# Reading a minibinder's interface with a bacterial ATPase

Our target is an AAA+ ATPase domain-containing protein from Corynebacterium, possibly just one domain of it: MMFIQRVDVDAQAAPPWAVETPAIAHVAEFGFAFRRPITVITGGNGVGKSTLLEGMARAWGFTLEGGTWGVEKAGAHDPLYGVLTLTTGPRAKAGYFLRGETHTRITEFGGRSHGESILELTSRLIPNALYLLDEPESGLSPVAQMALLAQLHALGEVGAQVVVVTHSPIVAAIPGAEIVEISDDGVERNLAAEDTLAFRATRDFLADPHGIAEFMADWAEGEFG

We start from this 88-residue helical minibinder: MEKYKDLIDELLEVQLDALRKKIESLDENSEETIKLRKILEEIEGKTWDEVIEYFEERVTEDDEVLQNEHFAFNSVYMAIKKFLAKNQ

Predicted starting complex, target first:
């Protein structure tokens, strides 16, 4: 039984810019019901993945434990406050919200946010807990991402619920996870890992790394000519 | 086995490095830090099998610190074992 069973958004109450993202537009029209202990949310930049995850974290109550990780900004950090509704199951005994790296870059001068630390994530890997993770692969080598994959999979086997927003083809491949890809064309559910954009782009690069690297370098030089 | 030796060795180093960084982030004199240092001292230089044996011989329901580290190492270890069993 999952801690968060479903998320809904009231389109009429939400800010227009939020409902213009594919993620929020989809949830406003159809809702989103969680089907497996581990849900991977992937897709391009700007499609609303982090907005959705942060809205869920806020509605669940993580902000009552200290707000956003890193820089605190009043009122502007939850565009979905009061308009995102969770349908919940049993109460989780513990939980952890890892905020994405992009939030710290805007406001960080010489420091790191709590949500970006691998040490904080590993100290929170306990059974029967809710994990909302925004780009937990940030700062990790590919091998470290494989270790993270194993740990998240193990959490799902022992009663945790994990919702992870990721750009990593490694993290997206967690066994047994439902993979959800969000693009300008909408939300596609239950993908195979190899069908995700992250996987395909990585595969294509590795098949011709020198050719692709030289093409991108030559294109940039031509733009300045 | 030999095919994946470098990956398997690197995975252990990733777990050890995570433990070292956790110790560095905590109050040097806290009870948790003292326990974590002891764990690190006992498992550094050991093989995966020896590390897991260390945890299995000592973990109890009352020792949350040891339980958490056991889970972290064992999650990766079990993934390795399952993978090797399929590929033998």
């Amino acid at each position: 039984m999952m801690f968060i069973q479903r998320v809904d958004v009231d389109a009429q109450a939400a800010p227009p810019w939020a409902v213009e993202t594919p993620a929020i537009a989809h949830v406003a029209e159809f809702g989103f019901a969680f089907r497996r202990p581990i849900t991977v949310i992937t897709g391009g930049n700007g499609v609303g993945k982090s907005t959705l995850l942060e809205g869920m974290a806020r509605a669940w109550g993580f902000t009552l434990e200290g707000g956003t990780w890193g820089v605190e900004k009043a009122g502007a950090h939850d565009p979905l406050y009061g308009v995102l509704t969770l349908t919940t199951g049993p109460r989780a005994k513990a939980g952890y919200f890892l905020r994405g790296e992009t939030h710290t870059r805007i406001t960080e001068f010489g420091g790191r946010s709590h949500g970006e630390s691998i040490l904080e994530l590993t100290s929170r890997l306990i059974p029967n807990a809710l994990y909302l993770l925004d780009e937990p692969e940030s700062g990790l080598s590919p091998v470290a991402q494989m270790a993270l994959l194993a740990q998240l999979h193990a959490l799902g086997e022992v009663g945790a619920q994990v919702v992870v927003v990721t750009h990593s083809p490694i993290v997206a491949a967690i066994p047994g996870a439902e993979i959800v890809e969000i693009s300008d064309d909408g939300v596609e559910r239950n993908l195979a890992a190899e069908d995700t954009l992250a996987f395909r782009a990585t595969r294509d690069f590795l098949a011709d790394p020198h050719g692709i690297a030289e093409f991108m370098a030559d294109w940039a030089e031509g733009e300045f000519g | 086995m030999e095919k994946y030796k470098d990956l398997i060795d690197e995975l252990l180093e990733v777990q050890l490095d995570a433990l070292r960084k956790k110790i560095e982030s905590l109050d040097e004199n806290s009870e948790e830090t003292i326990k974590l240092r002891k764990i690190l001292e006992e498992i550094e230089g050991k093989t995966w099998d020896e590390v897991i044996e260390y945890f299995e011989e000592r973990v109890t329901e009352d020792d949350e610190v040891l339980q958490n580290e056991h889970f972290a190492f064992n999650s990766v270890y079990m993934a390795i074992k399952k993978f090797l069993a399929k590929n033998q």

Now look at the site. The binder's helix 1 lays L7, E10, L11 and V14 against the target around V143, A144 and A147. From helix 4, F71 meets target A154, L155 and V158, S75 meets Q151, and V76 meets A147. Throughout, residues numbered above 100 belong to the target, and the rest to the binder.

Every structure here is computed, and every verdict on binding is a prediction drawn from a modeled interface, not a measurement. We compare each mutant with the best design so far, the incumbent.

## 1. Positions 53 and 69

We begin with E to K at position 53 and E to Q at position 69, a pair predicted to be beneficial. Position 53, on helix 3, has no lasting target contact either way, while Q69 on helix 4 newly grazes S123. Shedding negative charge may suit a site near target E120, but the contacts explain little. This mutant becomes the incumbent.

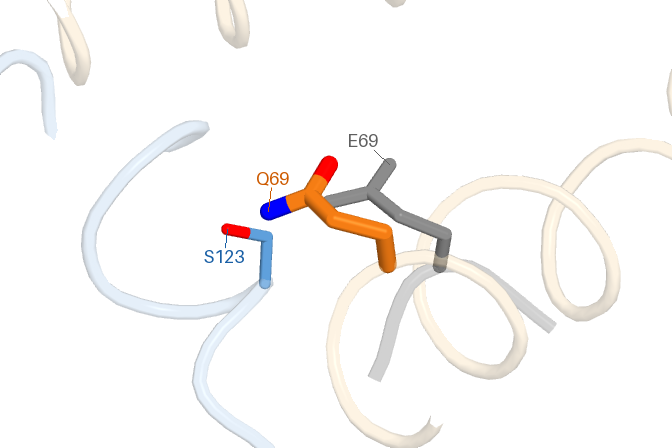
E to Q at position 69 beside target S123, with the old side chain gray, the new one orange and target residues blue. Each close-up shows one of several predicted models, with close polar atoms joined by dashes; the discussion ignores those that don't recur across predictions.

## 2. Positions 7 and 71

Next come L to N at position 7 and F to K at position 71. The mutant ranks far lower. L7 had rested on V143 and M146, and F71 on L125, A154, L155 and V158. Both hydrophobic patches now get polar partners, which probably explains why the model cannot place the binder reliably.

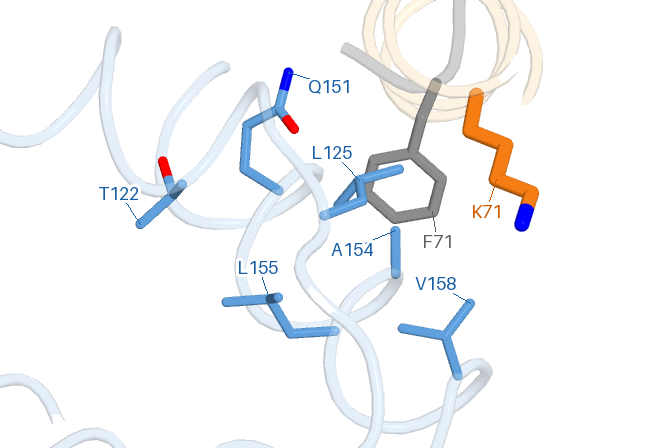
F to K at position 71, with target L125, A154, L155 and V158.

## 3. Positions 24 and 71

With E to Q at position 24 and F to H at position 71, the design is much less likely to bind, by the model. No convincing complex emerges. E24 had no stable target contact, so suspicion falls on position 71: histidine keeps a ring, but a smaller, more polar one for a greasy patch.

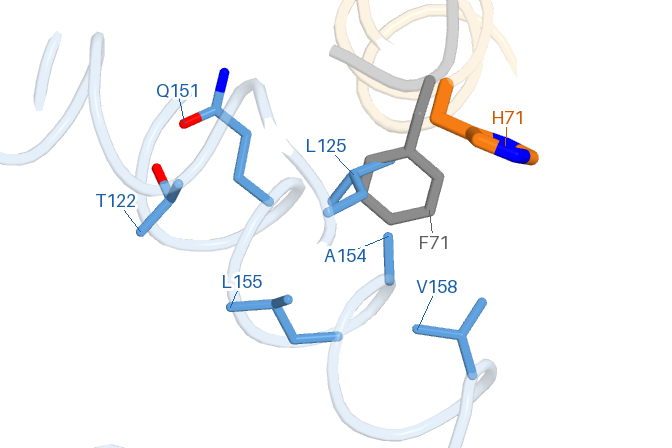
F to H at position 71, with target L125, A154, L155 and V158.

## 4. Positions 14, 18, 24 and 69

Here we have V to R at position 14, A to Y at 18, E to Q at 24 and Q to F at 69. Together they are expected to reduce affinity sharply, and the docking becomes uncertain. V14 had fitted against V143 and A144, and A18 against L119. Much larger side chains could crowd both spots, though we cannot single out a cause.

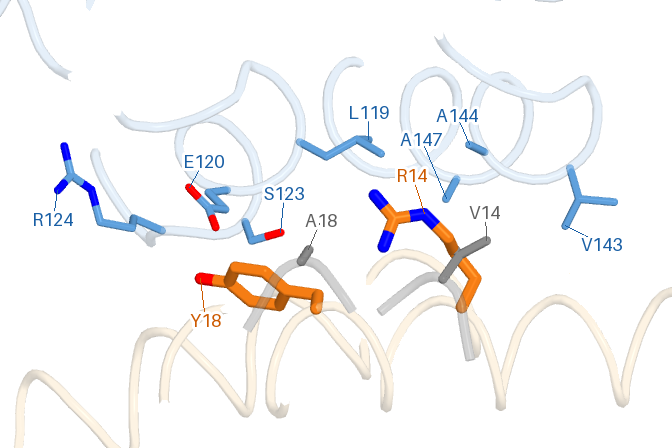
V to R at position 14 and A to Y at 18, with target L119, V143 and A144.

## 5. Positions 70 and 72

Take H to Y at position 70 and A to R at position 72. This mutant ranks higher and takes over as incumbent. Position 70 stays off the target. A72 had touched S123 and made a backbone hydrogen bond to Q151; arginine lies along L119, E120, S123 and Q151 and forms a salt bridge with E120. Binder Q69 also gains a hydrogen bond to E120, and K22 reaches E116. Complementing this acidic stretch plausibly helps.

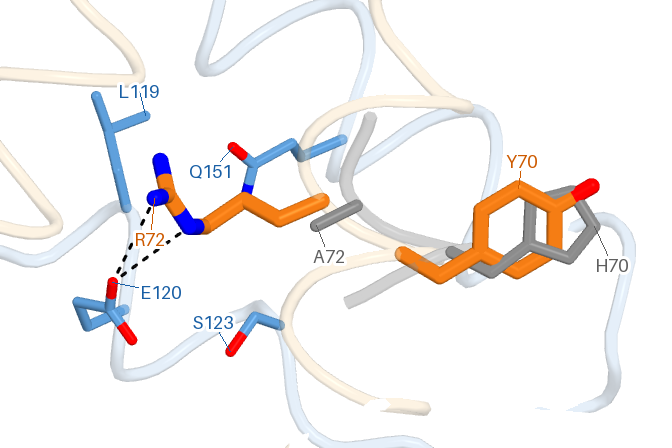
A to R at position 72 and H to Y at 70, with target L119, E120, S123 and Q151.

## 6. Positions 10, 14, 25 and 76

Now consider E to D at position 10, V to I at 14, S to L at 25 and V to L at 76. The set is predicted to be strongly deleterious, with no trustworthy pose. S25 only brushed H114, but E10, V14 and V76 sat against V143, A144 and A147. Even conservative mutations, combined, may spoil a close fit.

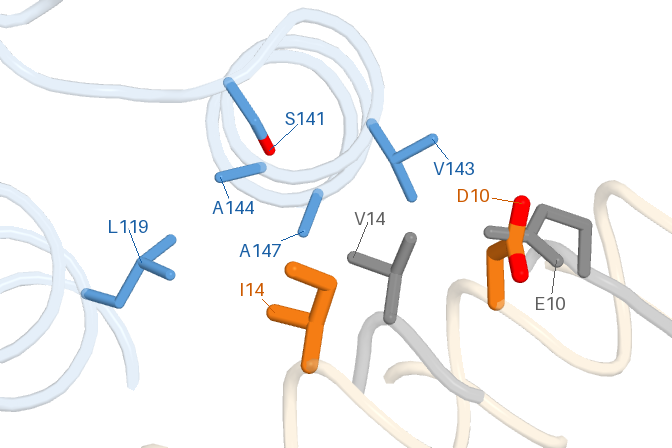
V to I at position 14 and E to D at 10, with target V143, A144 and A147.

## 7. Positions 27 and 72

D to E at position 27, with R to A at position 72, ranks lower. Position 27 is in a loop and holds no target contact. Alanine gives up the E120 salt bridge and only skims T122, L125 and Q151, while binder Q15 loses its hydrogen bond to Q151. Arginine seems useful in this setting, and it stays.

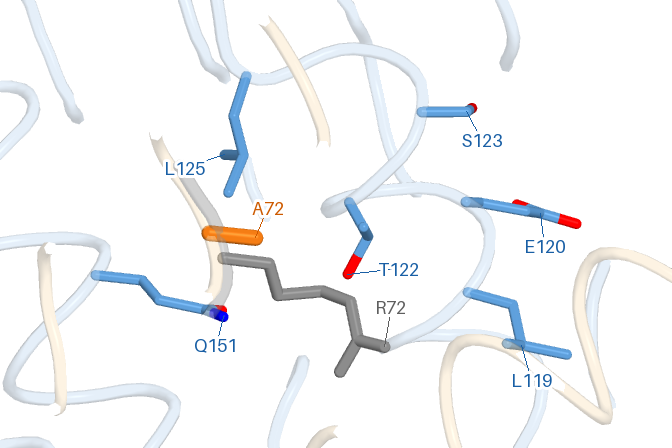
R to A at position 72, with target L119, E120, S123 and Q151.

## 8. Positions 7 and 71

What about L to E at position 7 and F to R at position 71? The model expects a steep drop in affinity and finds no dependable pose. Charges replace the nonpolar groups covering V143 and M146 and the patch around L155. Burying them would cost favorable contact with water, a likely reason for the drop.

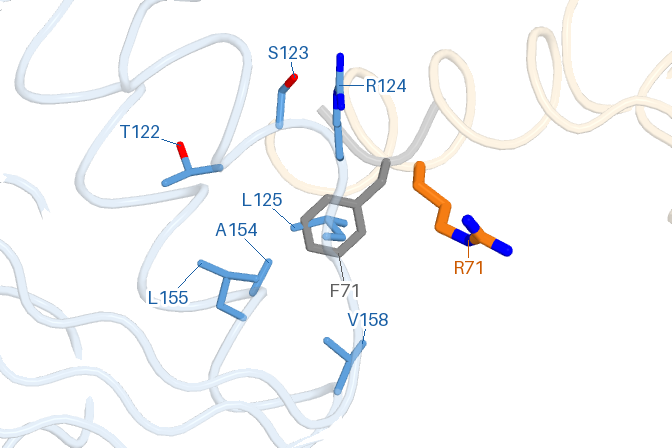
F to R at position 71, with target L125, A154, L155 and V158.

## 9. Positions 7, 18, 19 and 72

This mutant carries L to Y at position 7, A to R at 18, L to V at 19 and R to K at 72. It ranks far below the incumbent, and its placement is unresolved. Bulk arrives where L7 met V143 and M146 and where A18 met L119. L19 merely grazed E120, and lysine keeps the charge that paired with it, but the blame cannot be divided.

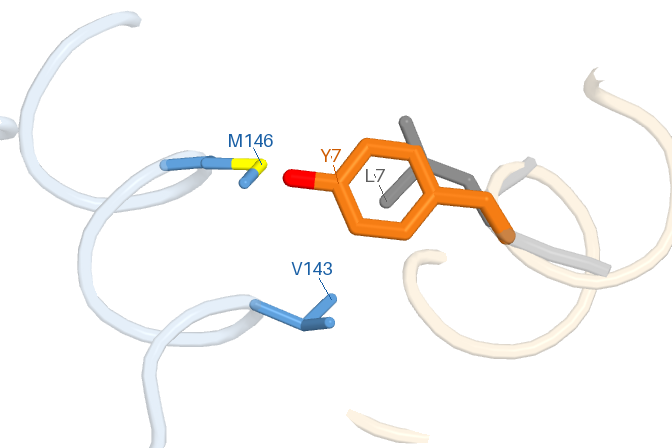
L to Y at position 7, laid onto the earlier design's pose, with target V143 and M146.

## 10. Positions 69 and 76

We turn to Q to I at position 69 and V to I at position 76, predicted to be highly deleterious together. I76 still sits on A147, but I69 cannot make glutamine's hydrogen bond to E120. Binder K22 also loses its salt bridge with E116, and L7 leaves M146. The lost polar links may matter most.

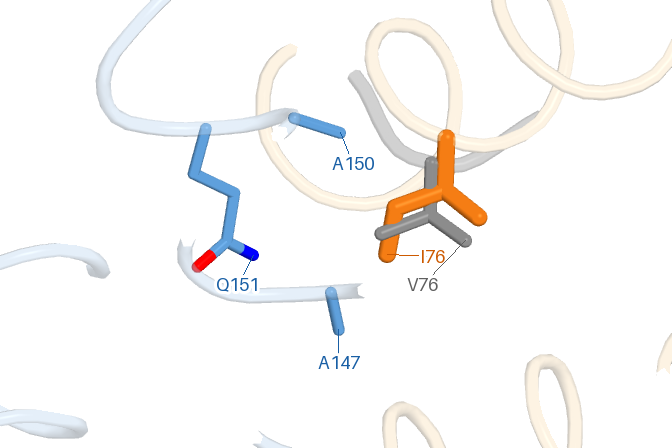
V to I at position 76, with target A147, A150 and Q151.

## 11. Positions 22, 27, 72 and 76

Now we combine K to R at position 22, D to E at 27, R to A at 72 and V to I at 76. The combination is expected to enhance affinity, and all four mutations carry forward.

The pose shifts. On helix 1, K22 had paired with E116; R22 lies across L119, E120 and S123 and hydrogen bonds to S123, though its charge remains near R124. Binder K21 picks up L119 as A18 lets go, and Q69 loses its bond to E120. A72 makes a backbone hydrogen bond to Q151, and I76 holds A147.

Recall that the mutations at 27 and 72 ranked lower by themselves. Adding R22 and I76 reverses that, perhaps because R22 covers the surface R72 vacates.

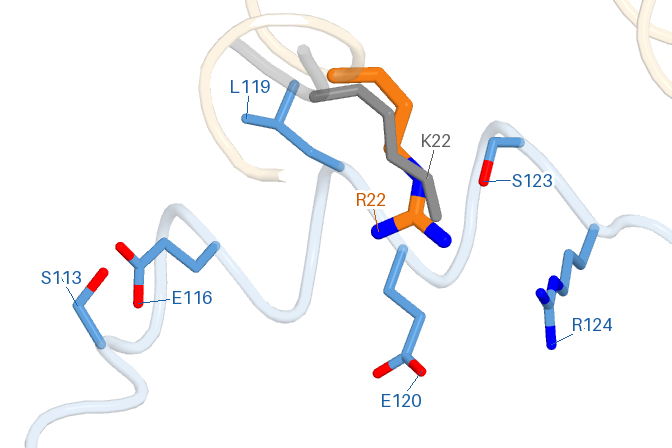
K to R at position 22, with target E116, L119, E120, S123 and R124.

## 12. Positions 18 and 87

A to Q at position 18 and N to K at position 87 are predicted to be neutral. Alanine lightly touched L119, and glutamine adds only glancing contact with T122 and L140. Position 87 stays clear of the target. Such light touches apparently add little, so we keep the incumbent.

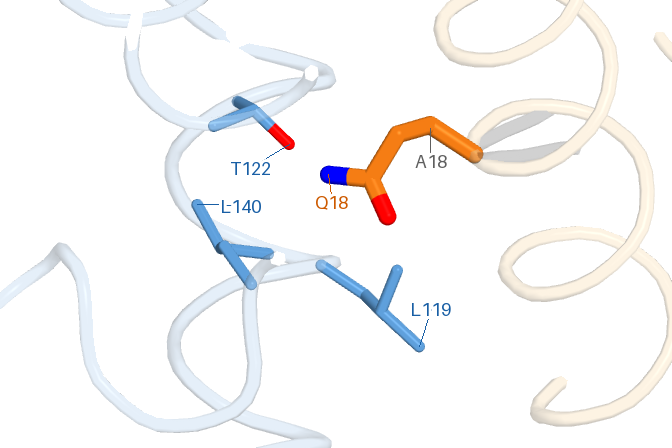
A to Q at position 18, with target L119, T122 and L140.

## 13. Positions 10 and 69

With E to Y at position 10 and Q to S at position 69, binding is far less likely, by the model. Tyrosine meets V143 just as glutamate did, serine loses the faint touch on S123, and binder L11 slips off M146. These small changes hardly account for so large a fall.

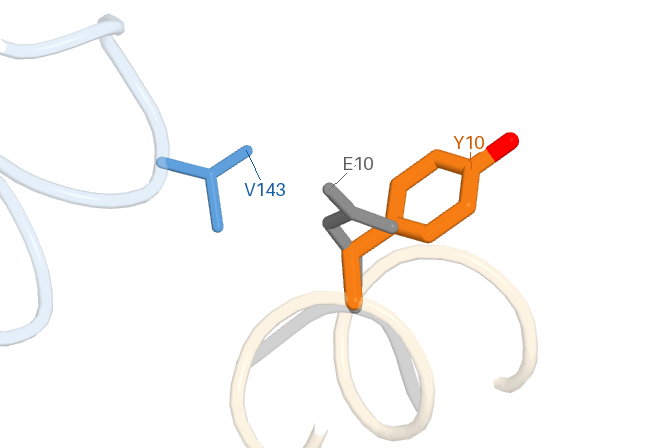
E to Y at position 10, with target V143.

## 14. Positions 10 and 14

Here E to D at position 10 accompanies V to F at position 14, and the mutant ranks lower. D10 keeps V143, but F14 trades V143 for A147 while retaining A144. Binder R22 also loses L119. The large ring may nudge helix 1 out of place.

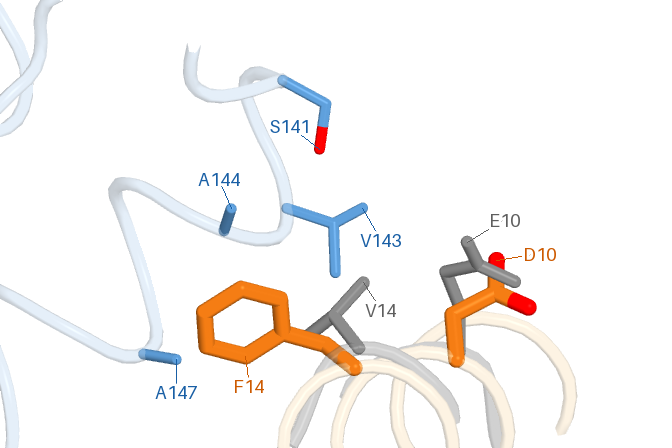
V to F at position 14 and E to D at 10, with target V143, A144 and A147.

## 15. Positions 69 and 71

Q to M at position 69 and F to Y at position 71 are expected to reduce affinity greatly. Methionine settles against S123, and tyrosine hydrogen bonds to the backbone of A154 and L155. Yet the ring loses V158, and binder L7 loses M146. The new bonds may not repay burying a hydroxyl and disturbing the hydrophobic fit.

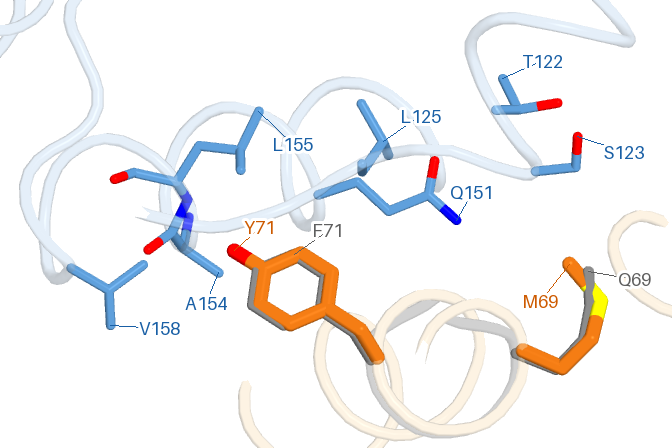
F to Y at position 71 and Q to M at 69, with target S123, A154, L155 and V158.

## 16. Positions 14 and 75

Consider V to S at position 14 with S to W at position 75. The design ranks much lower, and the model settles on no clear arrangement. Serine offers less nonpolar surface to V143 and A144, while tryptophan may be too large for the spot against Q151. Either could be responsible.

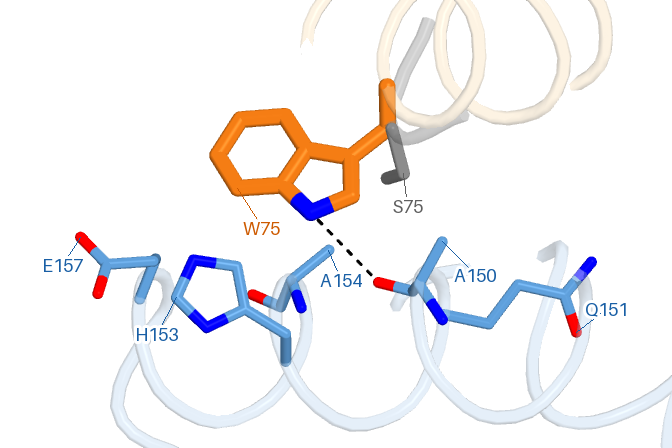
S to W at position 75, with target A150, Q151 and A154.

## 17. Positions 10, 22, 71 and 72

This time we have E to L at position 10, R to G at 22, F to Y at 71 and A to F at 72. The prediction is severely deleterious, without a credible complex. Beyond altering the V143 contact, the set removes the arginine at S123, adds a hydroxyl near L155 and puts a ring where the backbone approaches Q151. Several harms may add up.

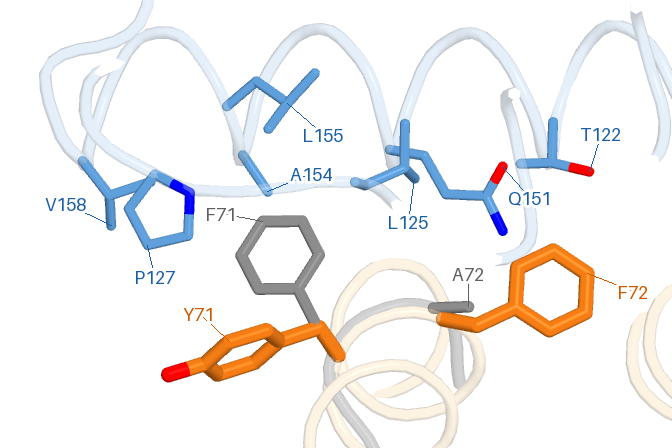
F to Y at position 71 and A to F at 72, laid onto the earlier design's pose, with target L125, Q151 and L155.

## 18. Positions 11 and 22

L to S at position 11 and R to W at position 22 leave the design less likely to bind, by the model. L11 had covered V143, M146 and A147; serine scarcely reaches V143. Tryptophan spreads over L119, E120, S123 and R124 but drops the hydrogen bond to S123. Its extra surface seemingly fails to offset these losses.

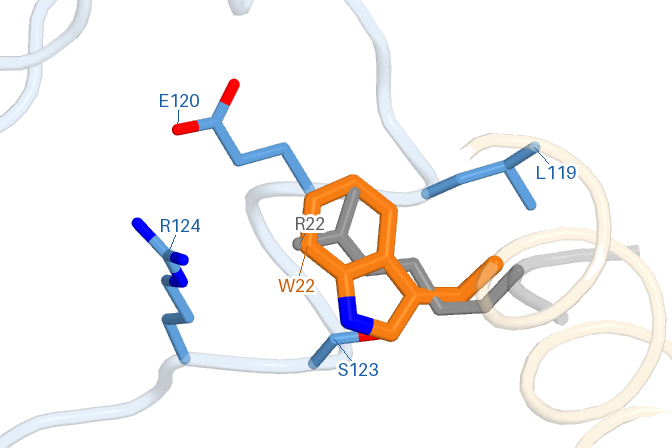
R to W at position 22, with target L119, E120, S123 and R124.

## What this target wants

The best design overall is mutant 11, which ranks far above the start and has a confidently predicted interface: MEKYKDLIDELLEVQLDALRKRIESLEENSEETIKLRKILEEIEGKTWDEVIKYFEERVTEDDEVLQNQYFAFNSIYMAIKKFLAKNQ

It differs from the start at R22, E27, K53, Q69, Y70 and I76.

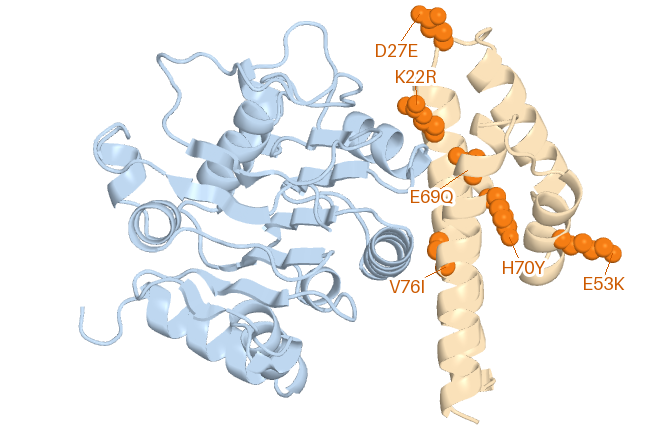
The final complex, with the target pale blue, the binder pale orange and side chains that differ from the start as orange spheres.

Because the mutations came in groups, our lessons about single positions are inferences. The predictions favor two hydrophobic anchors. One is L7, L11 and compact V14, flanked by E10, against target V143, A144, M146 and A147. The other is F71 against L125, A154, L155 and V158; every mutant that replaced it ranked far lower.

Between them, the model favors small residues at 72 and 75 beside Q151, a hydrogen bond to it from Q15, and a branched aliphatic residue such as I76 on A147. Toward L119, E120 and S123, it favors an arginine, from 22 or, in the earlier pose, 72. Glutamine remains the preferred choice at 69, and binder E32 pairs with target R124.

The predictions argue against polar or charged groups in place of the hydrophobic anchors, against extra bulk at 14 or 75, and against trading a snug nonpolar fit for new hydrogen bonds.